Tuning a minibinder against an H-NS-like protein

A leucine on one of the target's helices is a meeting point for side chains from the first and second helices of the starting binder. The target is the DNA-binding protein H-NS-like C-terminal domain-containing protein from Chromatiaceae, and the binder has 75 residues in three helices. Every structure and binding outcome here is computed, not measured.

Target sequence: MEYANLSVEEIQRQLDEAESKKTELKRLLETRREEGKDDIVQQVRDLIESNGYDYDEIIPLVAPKRRRGAGRKLSGDRQYKRYVDPDNSENVYVRGVLPGWMKKKMQEQGYDPSSKEDREAFKANSLREI

Starting binder sequence: SYIEEIQRLARRMRRLPRRYRRKAFYMFLHVLRLYIRFKAAEIRGASREEQERLRRLLERALRDFRRQIERYERQ

Structure prediction before any mutation:
């Protein structure tokens, strides 16, 4: 489509057509995004259930919490384990307020330090139990 | 694809002895969480930088999960 030789009237028509196409593409984009969300939910459900887990039990463990401070109590443990940073043996964690080194490593590895589930996962996955 | 690798690793995890269950399961949850975050970022059209950051985190988590499963299988 050449623009250089168009009349004012033809330029206006081309602008109207471009805006119409833009509107149609925006609607299509929204539709594709909704389909994509549904596909992801189905993929995740299939993976969880094909491995013998209950979807409703797993999803809360991988979703962000809506309220902080309503999480699980840490002080119910019968025995406190010691965790050491495999990259620096001086970095040890037992319980309580997260050390700065631990929070930093959690964030670097994609764990949310404010989530109890993520703290438990990080201890299990990335630290060495003594 | 990532989902296919996660599925293969999850099947291997299920065959591990009970004494390895907790750590393997926590690693599985971490990978799954990152997969969901990455796919959600793709769908909402997050910046290329954010998508790449989540991709790198997911790939690291997958490597760690796979290596740990392999270690347990050799035990």
């Amino acid at each position: 489509m050449e623009y250089a030789n168009l009349s004012v009237e033809e330029i206006q028509r081309q602008l109207d057509e471009a805006e119409s196409k833009k509107t149609e593409l925006k609607r299509l984009l929204e539709t594709r995004r909704e389909e994509g969300k549904d596909d992801i939910v189905q993929q995740v459900r299939d993976l969880i259930e094909s491995n013998g887990y209950d979807y409703d039990e797993i999803i809360p463990l991988v979703a962000p919490k809506r309220r902080r401070g309503a999480g699980r109590k840490l002080s119910g443990d019968r025995q406190y384990k010691r965790y050491v940073d495999p990259d620096n043996s001086e970095n040890v964690y037992v319980r309580g307020v997260l050390p700065g080194w631990m929070k930093k490593k959690m964030q670097e590895q994609g764990y949310d330090p404010s989530s109890k589930e993520d703290r438990e996962a990080f201890k299990a996955n990335s630290l060495r139990e003594i | 694809s990532y989902i296919e690798e996660i599925q293969r690793l999850a099947r291997r995890m299920r065959r591990l002895p009970r004494r390895y269950r907790r750590k393997a399961f926590y690693m599985f949850l971490h990978v799954l969480r990152l997969y969901i975050r990455f796919k959600a970022a793709e769908i909402r059209g997050a910046s290329r930088e954010e998508q790449e950051r989540l991709r790198r985190l997911l790939e690291r988590a997958l490597r760690d999960f796979r290596r740990q499963i392999e270690r347990y299988e050799r035990q």

Each candidate carries one or two binder mutations and is compared with the working design, the best so far.

Problem: Does mutating tyrosine 26 to valine, in helix 2, undermine what the starting design does well?

Solution: No, it is predicted to keep pace, and is not adopted. The tyrosine lies against the target's Glu120, Ala121 and Ala124, whereas the smaller valine touches target Asn125. The binder's Leu29 also loses target Ile58. The ring seems dispensable.

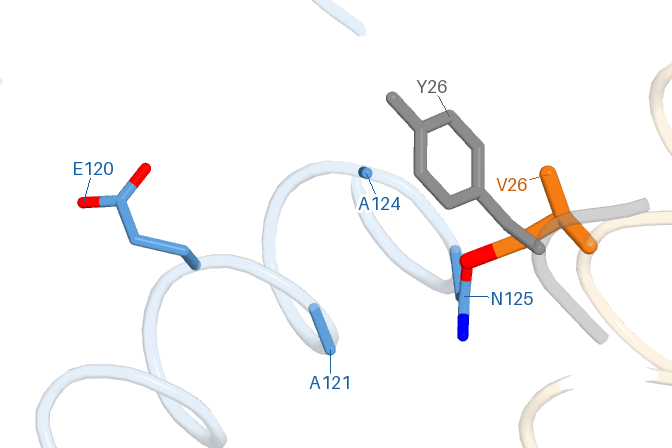
Tyrosine 26 to valine beside target Glu120, Ala121, Ala124 and Asn125, with the old side chain gray, the new one orange and target residues blue. Each close-up shows one of several predicted models, with close polar atoms joined by dashes; the text follows the consensus of the predictions, so the two can differ.

Problem: What consequence does mutating isoleucine 6 to leucine and alanine 10 to valine, both in helix 1, have for binding?

Solution: Predicted binding becomes stronger, and this becomes the working design. Leucine keeps isoleucine's contact with target Leu47, while valine rests against target Asn51, which alanine only grazes. The binder's Leu32 loses target Ile48. A snugger fit along helix 1 may explain the gain, but neither mutation can be credited alone.

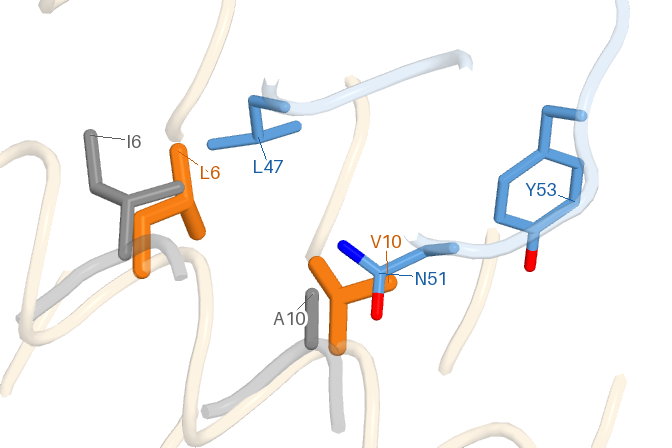
Isoleucine 6 to leucine and alanine 10 to valine, with target Leu47, Asn51 and Tyr53.

Problem: If the binder carried lysine 23 to glutamate and alanine 40 to isoleucine, both in helix 2, would it bind more strongly?

Solution: No, modelled binding stays about the same, and both are left behind. Glutamate gives up lysine's contacts with target Ala124 and Asn125, and position 40 still only brushes target Ile40. The binder shifts: its His30 loses a hydrogen bond to the backbone of target Gln109, while its Arg33 gains one to that of target Leu61. These changes may offset each other.

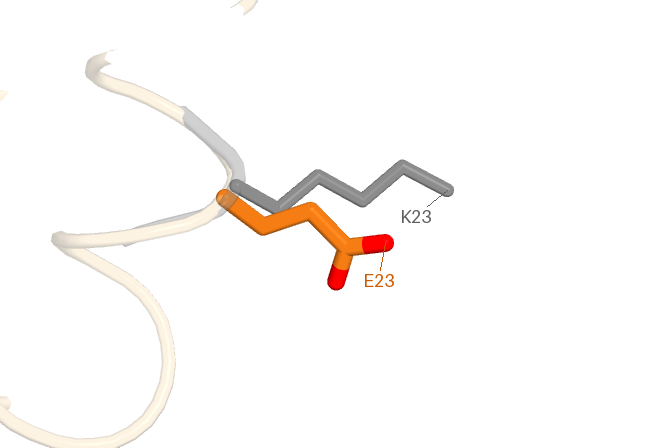
Lysine 23 to glutamate, with the old binder overlaid on the new pose and no target residue near enough to draw.

Problem: Does arginine 44 to alanine, in helix 2, undermine the working design?

Solution: No, it is expected to keep pace, and the working design stands. Either residue hydrogen-bonds to target Arg33 through its own backbone, which probably explains why the long side chain can go.

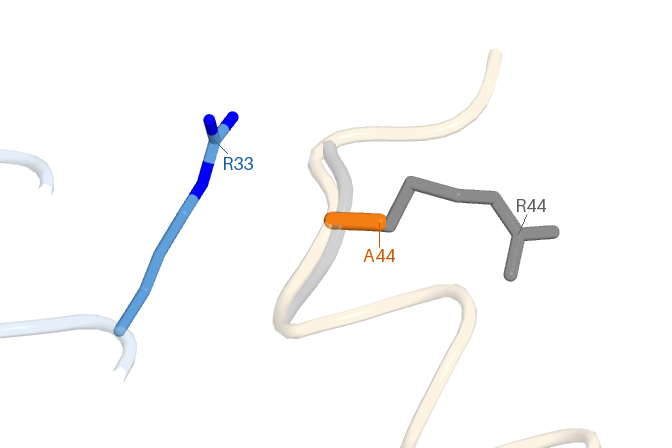
Arginine 44 to alanine, with target Arg33.

Problem: What does arginine 14 to tyrosine, in helix 1, do to binding?

Solution: Predicted binding becomes far weaker, so arginine stays. It hydrogen-bonds to the backbone of target Asn51 and lies against target Tyr53. With tyrosine, the binder cannot be placed reliably. A rigid ring plausibly cannot copy the way a long, flexible arginine reaches the backbone at a helix end.

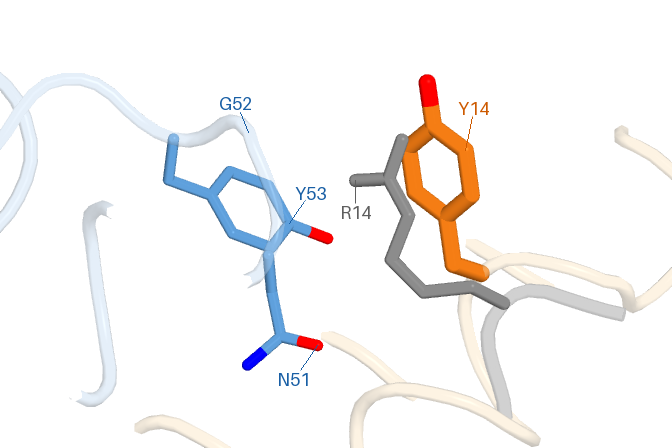
Arginine 14 to tyrosine, with target Asn51, Gly52 and Tyr53.

Problem: Would tyrosine 26 to arginine, in helix 2, strengthen binding?

Solution: No, computed binding stays about the same, and tyrosine is kept. In the working design it touches target Ala121 and makes a backbone hydrogen bond to target Asn125. Arginine merely skims target Ala124 and Asn125, while the binder's Leu57 gains target Glu108. As with valine, the position appears forgiving.

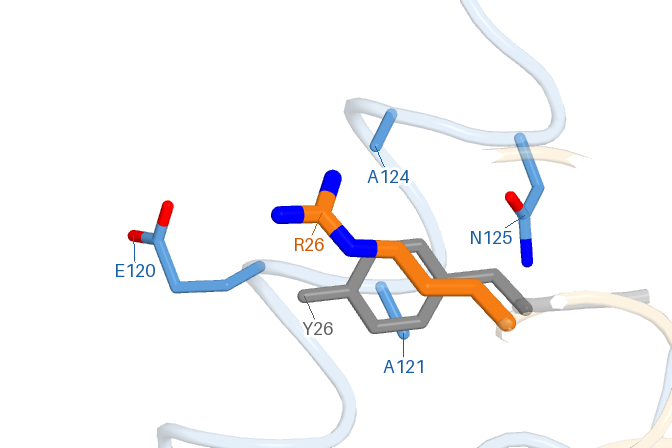
Tyrosine 26 to arginine, with target Glu120, Ala121, Ala124 and Asn125.

Problem: Does isoleucine 43 to alanine, in helix 2, undermine the working design?

Solution: Yes, the prediction worsens, and the candidate is dropped. Isoleucine nestles among the target's Arg33, Gly36, Lys37 and Ile40, with a backbone hydrogen bond to that arginine. Alanine retains only target Gly36. Glycine leaves room on a helix surface, and a methyl group is probably too small to fill it.

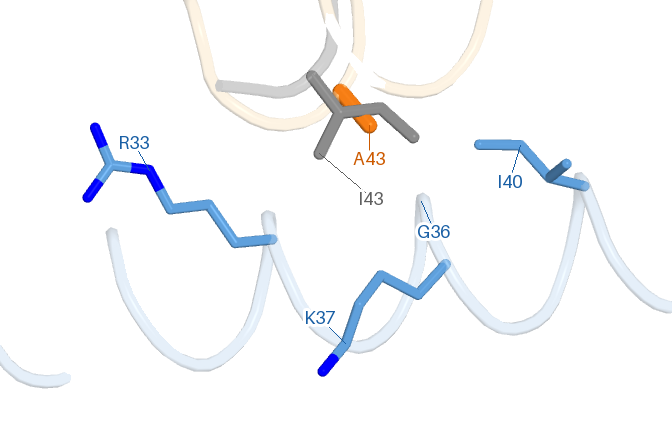
Isoleucine 43 to alanine, with target Arg33, Gly36, Lys37 and Ile40.

Problem: How does binding respond to leucine 29 to phenylalanine and leucine 32 to phenylalanine, both in helix 2?

Solution: It is predicted to become far weaker, and both leucines stay. The binder's Leu29 meets target Leu61 and Val62, and its Leu32 meets target Val44 and Val62. With the rings, no trustworthy arrangement emerges. They may overcrowd this hydrophobic patch, though either could be responsible.

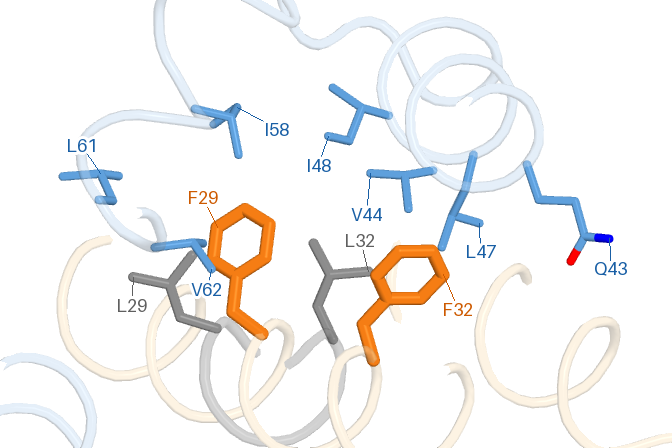
Leucines 29 and 32 to phenylalanine, with target Val44, Leu47, Ile48, Ile58, Leu61 and Val62.

Problem: With phenylalanine 28 to leucine and arginine 44 to lysine, both in helix 2, would binding get stronger?

Solution: No, modelled binding weakens greatly, and the pair is dropped. Leucine loses phenylalanine's contact with target Leu47, while lysine keeps the backbone bond to target Arg33. The binder's Arg33 gains a bond to the backbone of target Val62, but its Leu29, Leu32 and Ile43 lose target Val62, Val44 and Lys37 respectively. Since position 44 tolerates alanine, the missing ring is the likelier cause, though it is not tested alone.

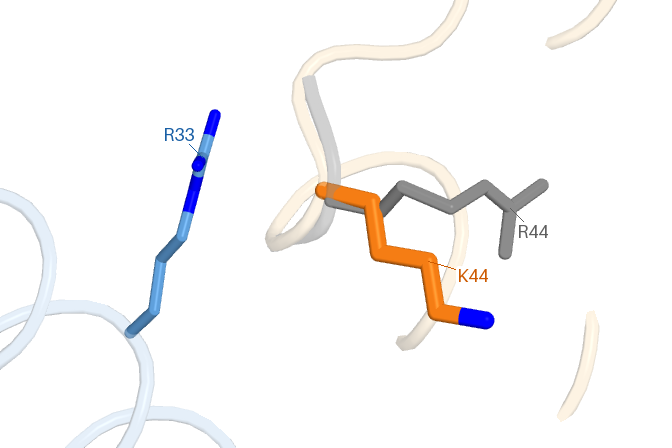
Arginine 44 to lysine, with target Arg33.

Problem: Does glutamine 7 to asparagine, in helix 1, undermine the working design?

Solution: No, it is predicted to build on it, and becomes the new working design. Glutamine leans on target Leu47, whereas asparagine hydrogen-bonds to target Asn51. The binder's Leu32 also regains target Ile48. Being a carbon shorter seems to bring the amide to a polar partner in place of a greasy one.

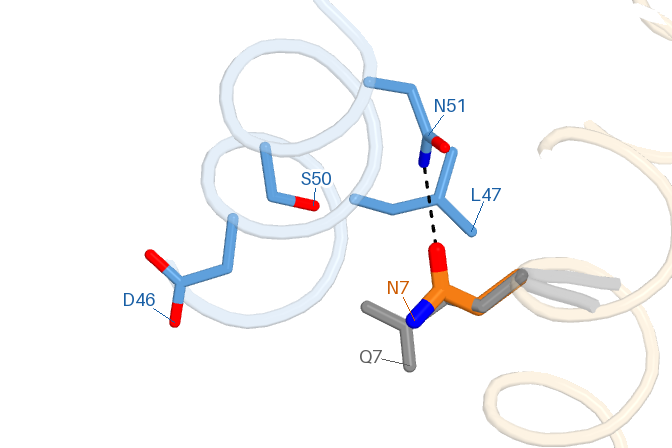
Glutamine 7 to asparagine, with target Asp46, Leu47, Ser50 and Asn51.

Problem: What consequence does arginine 60 to phenylalanine, in helix 3, have for binding?

Solution: Essentially none is predicted, and arginine stays. It only grazes target Gln109, while phenylalanine settles against target Tyr111 and Ala121 as the binder shifts. The binder's Lys23 gains a salt bridge with target Asp87, and its His30 bonds to target Ala124 and Asn125. However, its Lys23 and Met27 lose target Asn125, and its Tyr26 loses target Ala124. This looks like an even trade.

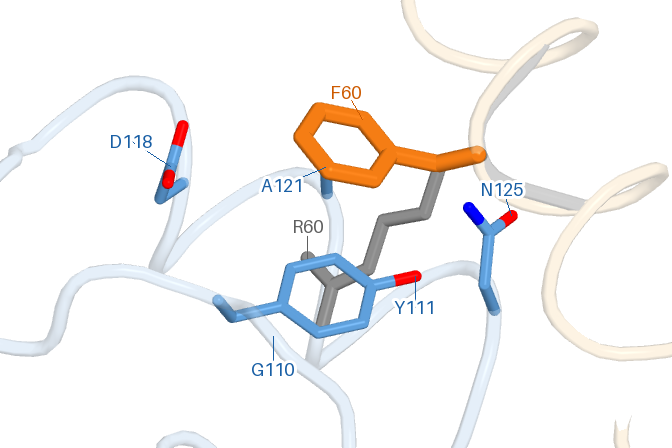
Arginine 60 to phenylalanine, with the old binder overlaid on the new pose, beside target Gly110, Tyr111, Asp118, Ala121 and Asn125.

Problem: Would lysine 39 to leucine, in helix 2, make binding stronger?

Solution: No, it is expected to weaken instead, so lysine stays. Both residues touch target Ile40, but the binder's Leu32 and Tyr35 lose target Val44, and its Ile43 loses target Lys37. A branched side chain may seat the helix less well than a slender one, even against a hydrophobic partner.

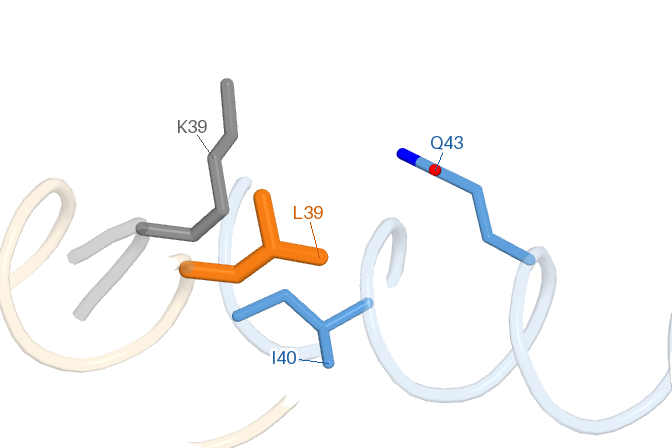
Lysine 39 to leucine, with target Ile40 and Gln43.

Problem: Do leucine 57 to phenylalanine and aspartate 64 to glutamate, both in helix 3, undermine the working design?

Solution: No, they build on it in the prediction, and both are carried forward. Phenylalanine adds target Glu108 to leucine's contacts with target Gln109 and Gly110. Glutamate hydrogen-bonds to target Tyr111, where the shorter aspartate has no lasting partner. The binder's Tyr26 and Met27 move from target Ala124 and Asn125 toward target Glu117, Glu120 and Tyr111, and its Lys23 loses target Asn125. Extra reach may help at either position; their shares are unknown.

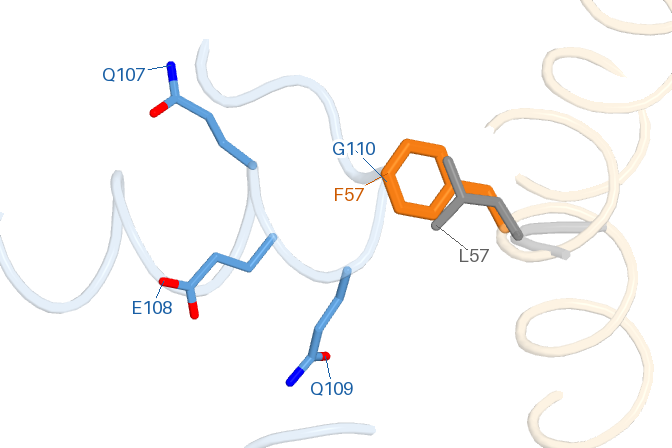
Leucine 57 to phenylalanine, with target Gln107, Glu108, Gln109 and Gly110.

Problem: What do tyrosine 35 to glutamine and lysine 39 to arginine, both in helix 2, do to binding?

Solution: Computed binding is about unchanged, and neither is adopted. Glutamine loses tyrosine's hydrogen bond to target Gln43 and its contact with target Val44. Arginine, long and charged like lysine, keeps target Ile40. The binder's Gln68 gains a hydrogen bond to target Asn125, which may offset the loss.

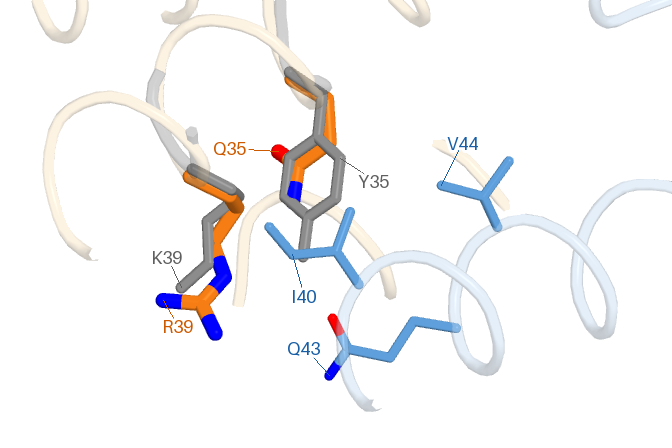
Tyrosine 35 to glutamine and lysine 39 to arginine, with target Ile40, Gln43 and Val44.

Problem: If the binder carried leucine 29 to methionine, in helix 2, would it bind more strongly?

Solution: No, predicted binding stays about the same, and leucine remains. Methionine keeps target Ile58, Leu61 and Glu117 but loses target Val62. The binder's Phe25 gains target Leu61, and its Phe28 gains target Tyr53. A flexible hydrophobic chain of similar size apparently fits this patch too.

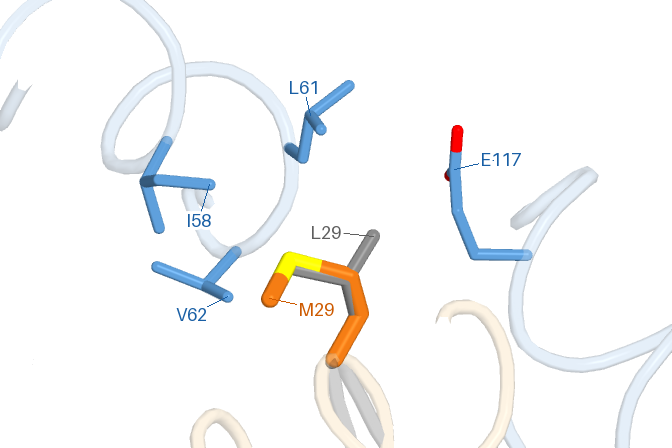
Leucine 29 to methionine, with target Ile58, Leu61, Val62 and Glu117.

Problem: Does arginine 60 to tyrosine, in helix 3, undermine the working design?

Solution: Yes, it is modelled as weaker and is dropped. Arginine now both touches and hydrogen-bonds to target Gln109, and tyrosine keeps only the touch. That bond may be the difference: the earlier, neutral phenylalanine replaces an arginine that has no such bond to lose.

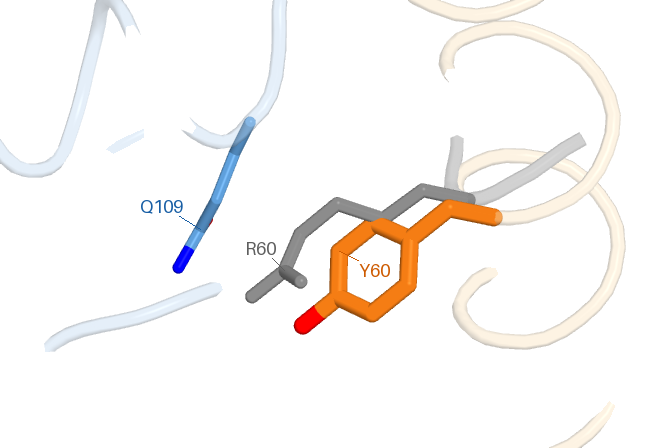
Arginine 60 to tyrosine, with target Gln109.

Problem: How is binding affected by phenylalanine 28 to tyrosine, in helix 2, and arginine 71 to tyrosine, in helix 3?

Solution: It is predicted to weaken, and neither is kept. The binder's Tyr28 leaves target Leu47 for target Tyr53, and position 71 loses its faint contact with target Ala124 and Asn125. The binder's Ile3 and Phe25 gain target Gln43 and Leu61, but its Leu32 and Gln68 lose target Val44 and Asn125. The added hydroxyl may suit target Leu47 poorly, though the two mutations cannot be separated.

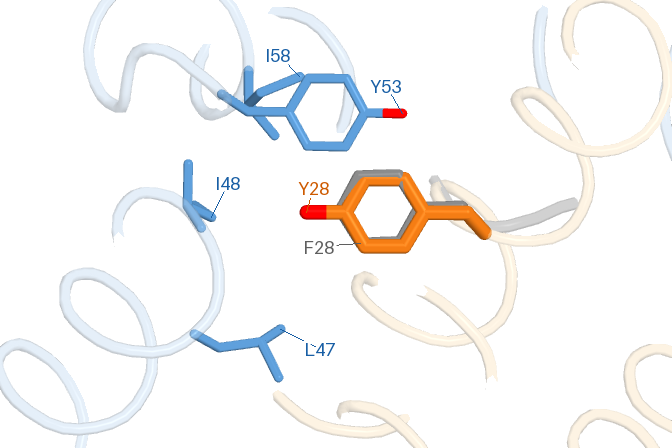
Phenylalanine 28 to tyrosine, with target Leu47, Ile48, Tyr53 and Ile58.

Problem: Would tyrosine 26 to proline and leucine 29 to methionine, both in helix 2, strengthen binding?

Solution: No, expected binding stays about the same, and the working design stands. Proline trades target Glu117, Glu120 and Ala121 for target Ala124 and a backbone bond to target Asn125. Methionine keeps only target Ile58 and Leu61. The binder's Met27 moves from target Tyr111 to target Asn125, and its His30 loses target Asp118. Proline often disrupts helices, so its tolerance again suggests an undemanding position.

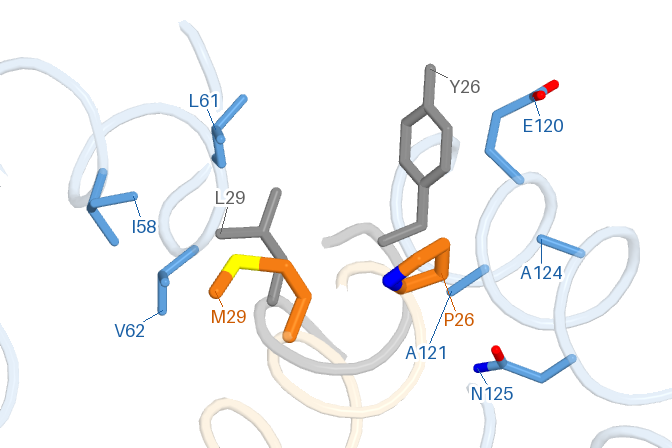
Tyrosine 26 to proline and leucine 29 to methionine, with target Ile58, Leu61, Val62, Glu120, Ala121, Ala124 and Asn125.

Problem: Do arginine 33 to lysine and isoleucine 36 to valine, both in helix 2, undermine the working design?

Solution: Yes, predicted binding weakens, and both are dropped. Lysine keeps arginine's contact with target Val62, adding a hydrogen bond to target Ser115 and a salt bridge with target Asp118. Valine scarcely reaches target Val44, which isoleucine rests against. The lost hydrophobic contact may outweigh the polar gains, but neither mutation is tested alone.

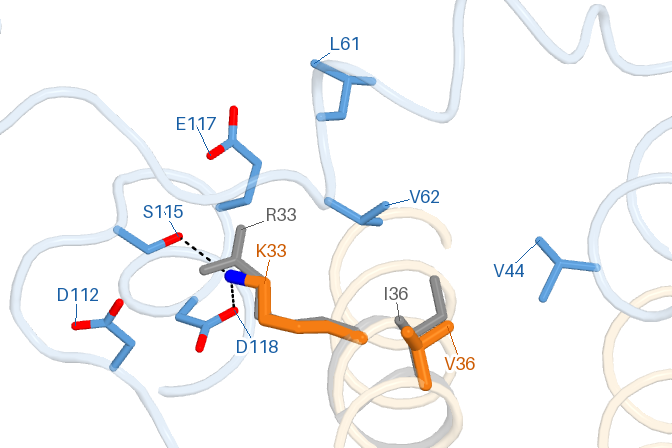
Arginine 33 to lysine and isoleucine 36 to valine, with target Val44, Val62, Ser115 and Asp118.

The best design overall carries isoleucine 6 to leucine, glutamine 7 to asparagine, alanine 10 to valine, leucine 57 to phenylalanine and aspartate 64 to glutamate. It is predicted to bind far better than the start, with a confidently modelled interface.

Final binder sequence: SYIEELNRLVRRMRRLPRRYRRKAFYMFLHVLRLYIRFKAAEIRGASREEQERLRRFLERALREFRRQIERYERQ

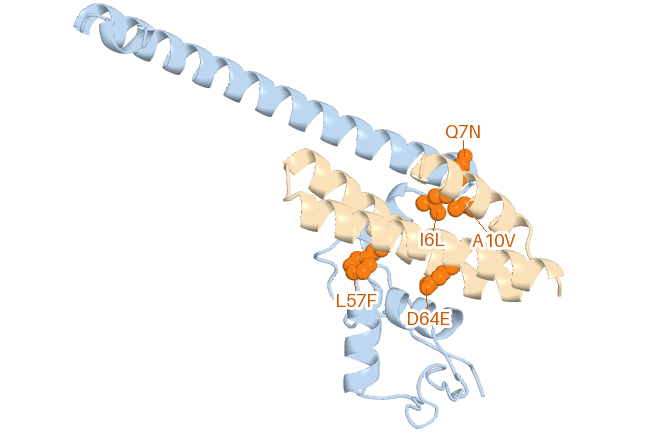
The final complex, with the target pale blue, the binder pale orange and side chains that differ from the start as orange spheres.

The predictions favor a closely fitted hydrophobic center on helix 2: phenylalanine at 28 against target Leu47, leucine or methionine at 29 against target Ile58 and Leu61, and leucine at 32 and isoleucine at 36 against target Val44. The evidence for 28, 32 and 36 comes only from paired mutations. Further along, they favor a long, charged side chain at 39 and a bulky isoleucine at 43 around target Ile40.

On helix 1, they favor asparagine at 7 and arginine at 14 as hydrogen-bond partners for target Asn51, alongside the Leu6 and Val10 pair. On helix 3, they favor Phe57 and Glu64 together, facing target Glu108 to Tyr111, with Arg60 bonded to target Gln109. Binder position 26 appears flexible, and 44 seems to need only its backbone.

The predictions argue against shrinking the binder's Ile43, replacing its Phe28, placing rings at both 29 and 32, and using leucine at 39 or tyrosine at 14 or 60.